Designing a nanobody against a LytTR family regulator

The target is a LytTR family transcriptional regulator from Bacteroidota, or possibly one domain of it. The binding site consists mostly of beta strands, with a few loop residues.

Target sequence: MQLGILLQQMSSKTENVKQIVIKDIDKTYFIKMDDILYCEAEGSYTKFYLTNSDPIFVSRNLRYYEDLLGPAGFFRTHHSCLVNPSKIKIYDRKTDSGTLILEGGHSIPVSQRKKEMVLQLLESRSF

Starting nanobody: EVQLVESGGGVVQPGGSLRLSCVASRIDFSKTEYAWYRQTPGNQRDWLATITTRSNEYYADSVKGRFTVSRDNAKNTVYLQMNSLRPEDTALYYCRDLKDGYWGQGTLVTVSS

Predicted structure:
Amino acid sequence: MQLGILLQQMSSKTENVKQIVIKDIDKTYFIKMDDILYCEAEGSYTKFYLTNSDPIFVSRNLRYYEDLLGPAGFFRTHHSCLVNPSKIKIYDRKTDSGTLILEGGHSIPVSQRKKEMVLQLLESRSF
Amino acid sequence: EVQLVESGGGVVQPGGSLRLSCVASRIDFSKTEYAWYRQTPGNQRDWLATITTRSNEYYADSVKGRFTVSRDNAKNTVYLQMNSLRPEDTALYYCRDLKDGYWGQGTLVTVSS
């Protein structure tokens, strides 16, 4: 578990912007991690939602990207959603089992099972 | 291809109200989230409000209490009710399909005395 490291890394300002390289059938994407809002499972594909850019589809499943992006702070809030915690703007604990609103207004579900972990992650972000 | 058409913009005095509409041309409208944004010249588009597939509403602090987002799934339409308008609300207003990232063309709101 890397919860404290993830939230501390999320709150730090670093000079080095990390990128990932995503190869798809016809294209190779070079994506800054800070440009990723969240990833969503769509069948055997993963959909990347990006800051101020159209989403992209890639042919690897969400678990692959959870493993790849987990060390950089991304975490699962739902069986179909992997979130960049540095992009969270609102956590609504009253609607459904919980909802995160990200930069740009995207809403992300928090499953009942993940609710406690999400609370711990967000509380460790200390103001 | 998804088309979004905003309407309802216009000129209004401070303290006035406007209702914007966004008609979306997608079959799965009820399964799609929508958001409203606004943009002034030289600036990024600012997020204002989101309405989820279950009709939960979320607002930016700058408009909370004055603006209300809503949807009518039977009409494939999203609304933004804007009350207590101020000169700083003058902007081009866009709706956005959050599933696939499509934007409308925008509708201009001018708040001036």

All structures and binding effects here come from computational prediction, and none from laboratory measurement. Residues are numbered sequentially along each chain, without an antibody numbering scheme.

At the start, the binder's E33, Y37 and T50 hydrogen-bond to the target backbone at S107, G104 and G105, respectively. Binder W47 and Y58 rest against target I101, while in CDR3, L98 meets target H106, and K99 and D100 engage target K47.

The first candidate is N56F, in CDR2. Adding it to the binder should weaken predicted binding. The asparagine only grazes target T95, whereas the phenylalanine packs against it, but binder E33 loses its hydrogen bond to the backbone of target S107. Making room for a rigid ring may shift the binder unfavorably.

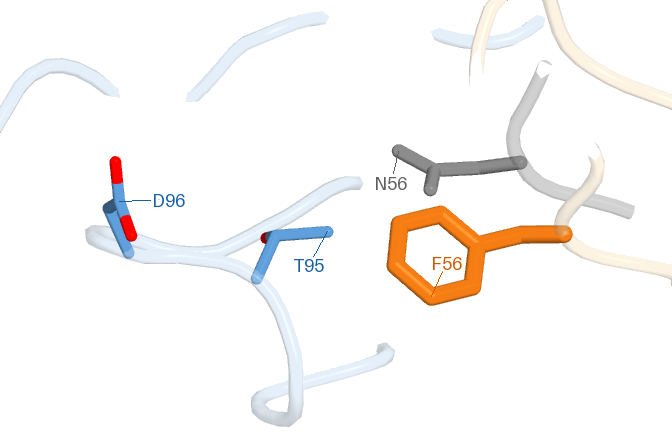
Binder change N56F beside target T95 and D96, with the old side chain in gray, the new one in orange and target residues in blue. Each close-up shows one of several predicted models, with close polar atoms joined by dashes; a bond that most other predictions lack is treated as absent in the text.

For E33D, in CDR1, the predicted effect is about neutral. Glutamate hydrogen-bonds to both the backbone and side chain of target S107, which the shorter aspartate hardly reaches. Those bonds seem to bring little net benefit, but with no clear gain, the starting design stays.

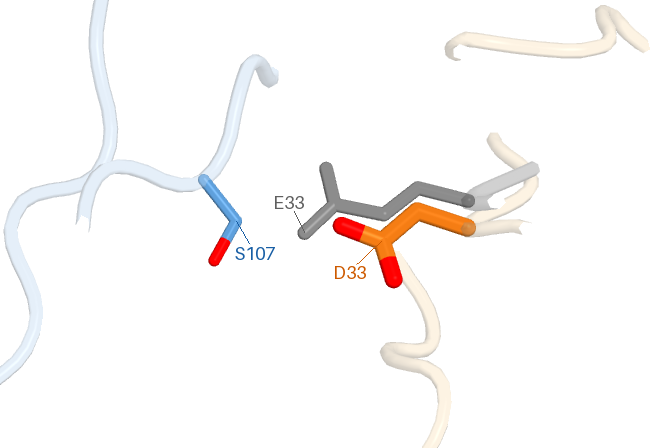
Binder change E33D next to target S107.

The K99F variant's predicted affinity is far lower than that of the best design so far. Binder K99 hydrogen-bonds to target K47 through its backbone, which phenylalanine could also do in principle. The variant cannot be placed reliably on the target, however, so the contacts offer no explanation.

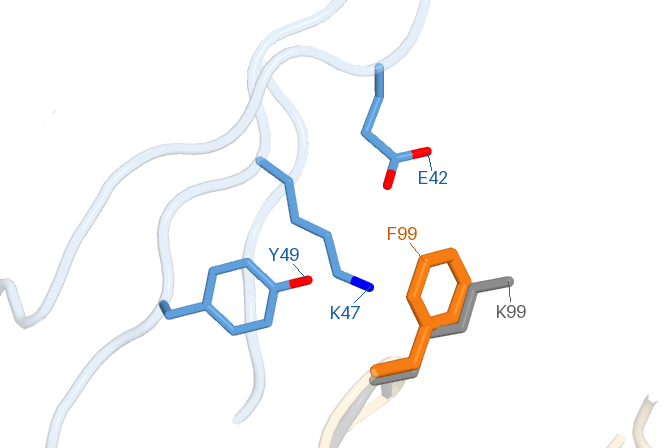
Binder change K99F with target E42, K47 and Y49.

Adding T52D/E57D/Y58F/D100N should make binding tighter in the model. Binder E57 has no steady contact, but D57 forms a salt bridge and a backbone hydrogen bond with target K94. F58 gives up tyrosine's hydrogen bond to target D92, keeps its packing against D92, T99 and I101, and extends it to K94 and S107. Binder W47 also gains contact with target I90.

Meanwhile, binder position 52 still only brushes target S107, and D100N loses the salt bridge to target K47. The new charge pair and broader packing plausibly outweigh that loss, though no single change can take the credit. All four carry forward.

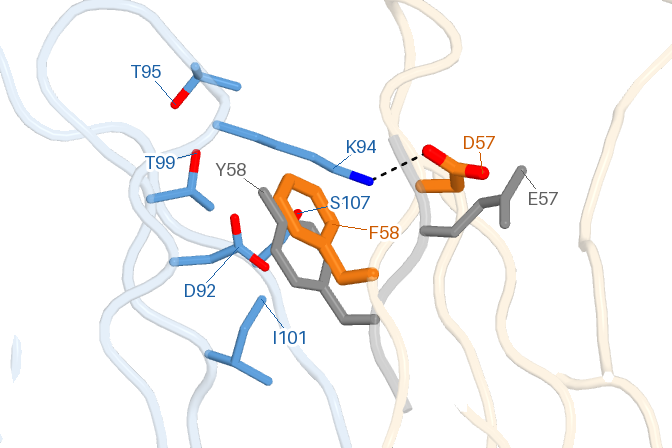
Binder changes Y58F/E57D among target D92, K94, T95, T99, I101 and S107.

Next, E33D returns on this new background, and its computed effect is favorable. The hydrogen bonds to target S107 go again, but now the side chain of binder K99 forms a salt bridge with target E40, hydrogen-bonds to Y38 and lies against Y49. Perhaps the shorter residue lets this version of the binder settle differently. E33D is kept, and it shows that a change's value can depend on the surrounding sequence.

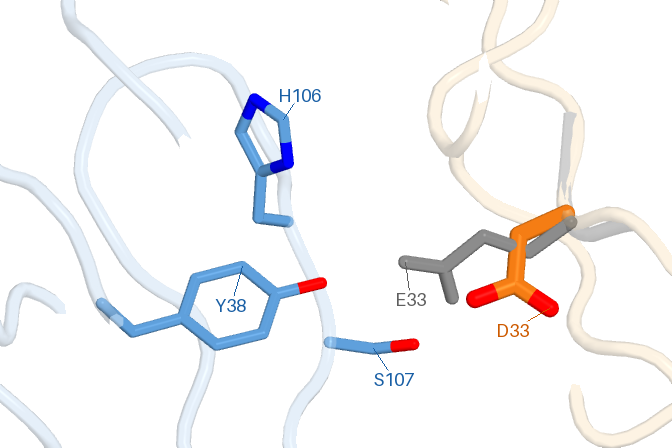
Binder change E33D with target Y38, H106 and S107.

The D33T/T50N/K99R/G101D candidate is predicted to have much lower affinity than the best design so far. No trustworthy bound arrangement emerges. The changes replace binder T50, which bonds to the backbone of target G105, and the well-connected K99. They also put an acid near target D54, where repulsion is possible, but these effects cannot be separated.

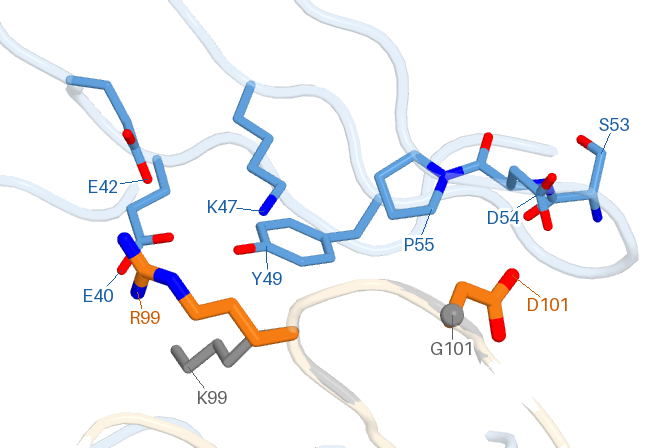
Binder changes K99R/G101D, laid onto the earlier design's pose, near target E40, K47, Y49, D54 and P55.

Introducing D33E/F58H/R96P/K99R is expected to make binding far weaker. Binder E33 recovers its bonds to target S107, and H58 bonds to target D92 but stops packing against K94 and S107. Binder R99 keeps the salt bridge to target E40 while losing the bond to Y38, and P96 loses arginine's light contact with target S53 and H106. A smaller, more polar ring at 58 and a proline constraining CDR3 are both reasonable suspects.

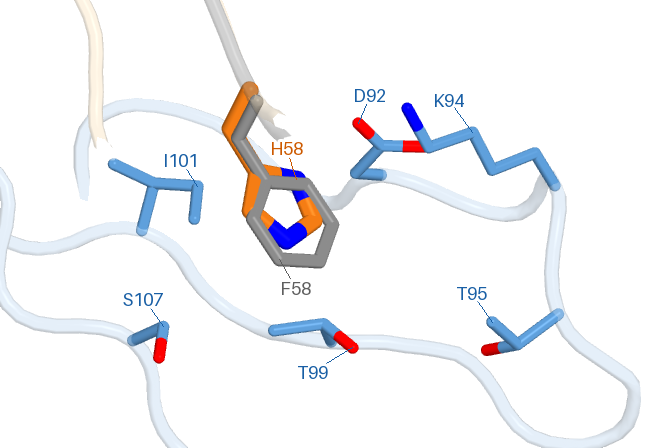
Binder change F58H among target D92, K94, T99, I101 and S107.

For D28N, the modelled effect on binding is roughly neutral. This CDR1 position makes no lasting target contact as either residue, which probably explains why removing its charge matters so little. The change is not kept.

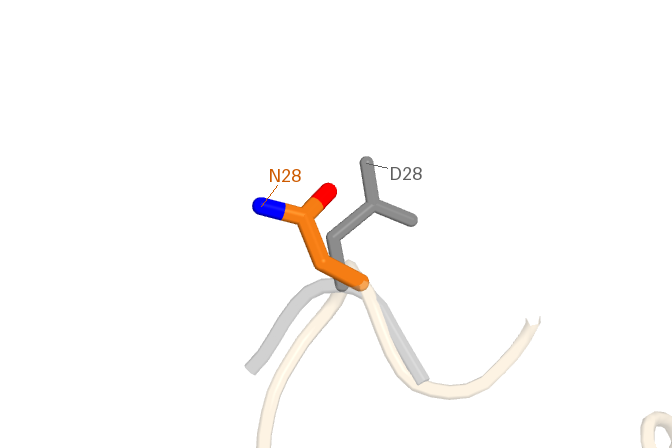
Binder change D28N, with no target residue close enough to draw.

The Y59F variant's computed affinity about matches that of the best design so far. Either ring only skims target I90. Elsewhere, binder Y37 gains packing against target G104, while binder K99 loses contact with target Y38 and Y49. The hydroxyl looks dispensable, but removing it brings no clear benefit, so Y59 stays.

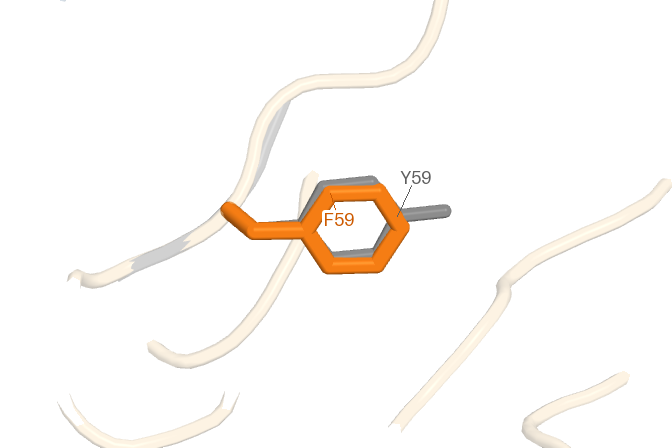
Binder change Y59F, with no target residue near enough to be shown.

Adding D57S/F58Y/L98A/K99W should weaken predicted binding greatly. The changes remove the binder's charged partners for target K94 and E40, trim the leucine that meets target H106, and restore the hydroxyl at 58. With no dependable model of the resulting complex, the blame cannot be assigned to any one of them.

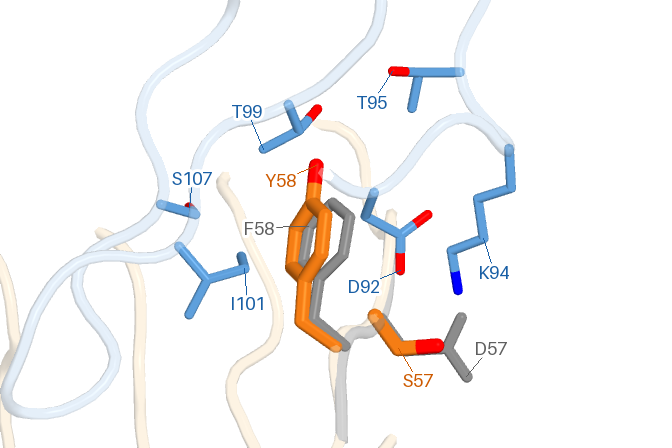
Binder changes F58Y/D57S, laid onto the earlier design's pose, near target D92, K94, T99 and I101.

For F58A alone, the predicted effect is strongly unfavorable. The phenylalanine spans target D92, K94, T99, I101 and S107, whereas alanine reaches only I101. A new hydrogen bond from binder D52 to target S107 does not compensate. The ring's breadth probably matters because it covers both the isoleucine and the carbon portions of the polar residues around it.

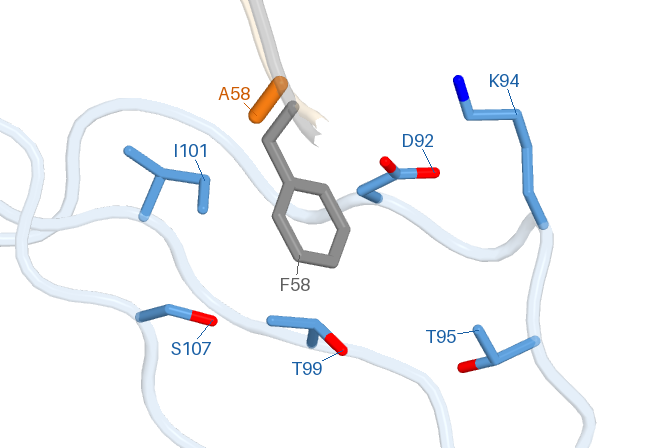
Binder change F58A facing target D92, K94, T99, I101 and S107.

The K99H variant's predicted affinity is about the same as that of the best design so far. Histidine keeps the backbone hydrogen bond to target K47 but loses lysine's contacts with Y38, E40 and Y49. Those contacts thus seem less valuable than they look, which also cautions against using them to explain the earlier gain from E33D. The binder retains K99.

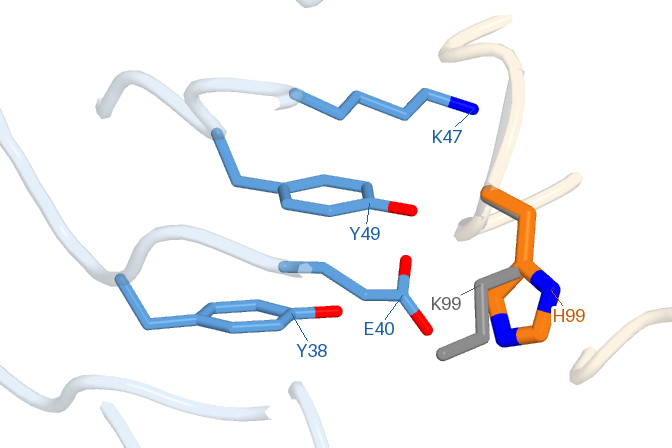
Binder change K99H with target Y38, E40, K47 and Y49.

Putting F58V into the binder is expected to make binding much weaker. The ring's broad contact around target I101 gives way to a complex too uncertain to interpret. Together with the alanine result, this suggests that being hydrophobic is not enough here, and that size and flat shape count.

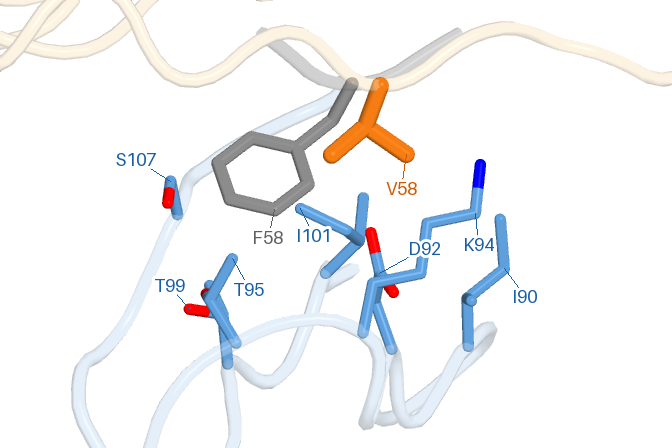
Binder change F58V near target I90, D92, K94, T99, I101 and S107.

For G101R, in CDR3, the computed effect on binding is very unfavorable. Glycine just brushes target D54 and P55. Arginine lies along target N52 through P55, hydrogen-bonds to the S53 backbone and forms a salt bridge with D54, while binder K99 loses its bond to target Y38. These mostly richer contacts do not explain the result, although the loop may need glycine's small size or backbone freedom.

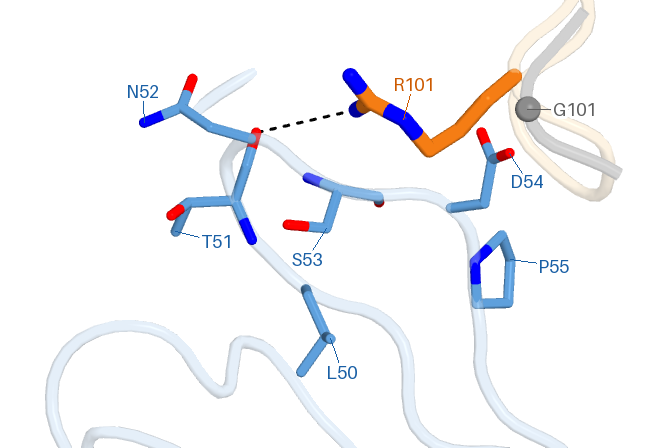
Binder change G101R alongside target N52, S53, D54 and P55.

The L98F variant's modelled affinity is lower than that of the best design so far. Leucine rests against target H106, and phenylalanine adds contact with G105. Binder D33 gains a hydrogen bond to target S107, but binder K99 comes away from target Y49. The larger ring may nudge CDR3 out of place, though the contacts leave the cause unclear.

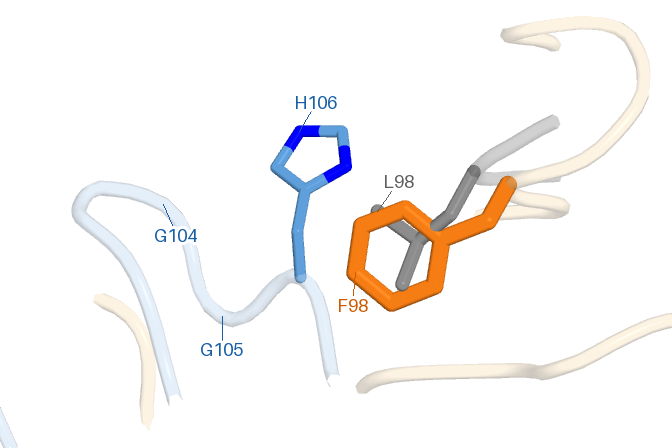
Binder change L98F beside target G104, G105 and H106.

Adding N56L should tighten predicted binding. In the best design so far, N56 packs against target T95, whereas leucine only skims K94 and T95. The gains appear elsewhere: binder D52 and R54 hydrogen-bond to target S107 and T99, respectively, and binder Y37 packs against target G104. Leucine may let CDR2 seat better in a way the rigid phenylalanine does not, although the two are tried on different backgrounds. The change is kept.

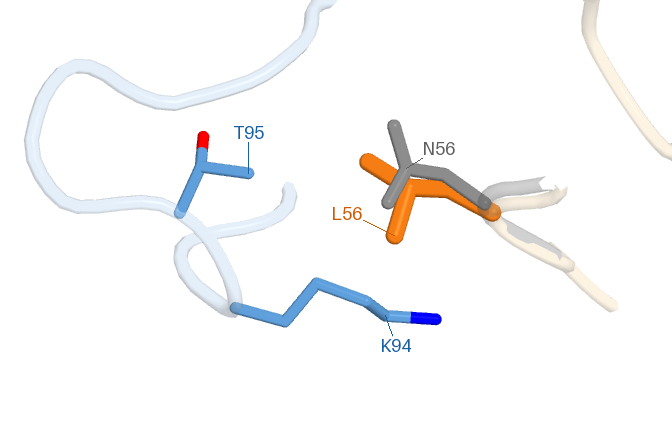
Binder change N56L next to target K94 and T95.

The best design overall carries E33D/T52D/N56L/E57D/Y58F/D100N. It is predicted to bind far better than the starting nanobody, and its interface is modelled with confidence.

Final sequence: EVQLVESGGGVVQPGGSLRLSCVASRIDFSKTDYAWYRQTPGNQRDWLATIDTRSLDFYADSVKGRFTVSRDNAKNTVYLQMNSLRPEDTALYYCRDLKNGYWGQGTLVTVSS

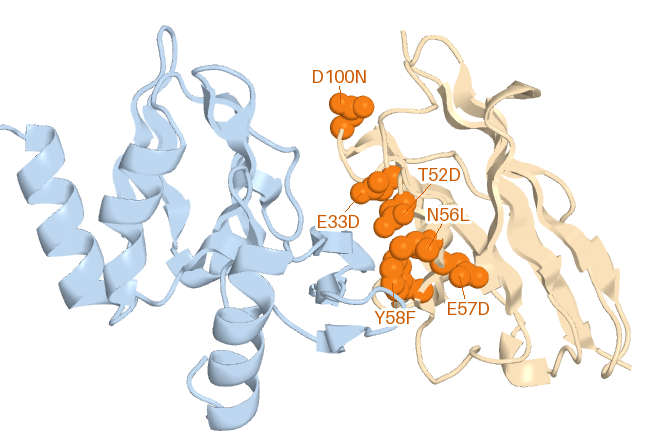
The whole final complex, with the target in pale blue, the binder in pale orange and side chains that differ from the start as orange spheres.

For this target, the predictions most clearly favor a broad aromatic side chain at binder position 58, with phenylalanine covering the patch around target I101 and binder W47 packing alongside. The favored CDR2 also has leucine at 56, an aspartate at 57 paired with target K94, and polar D52 and R54 bonding to target S107 and T99. The aspartates arrive in a group, so their separate worth is unknown. Binder Y37 and T50 supply hydrogen bonds to the target backbone at G104 and G105, and the shorter acid at binder position 33 is preferred once T52D/E57D/Y58F/D100N is in place.

In CDR3, the predictions favor leucine at 98 against target H106, lysine or histidine at 99 with its backbone bonded to target K47, and glycine at 101. They argue against small side chains at binder position 58, phenylalanine at 56, 98 or 99, and arginine at 101, even where the extra bulk adds contacts.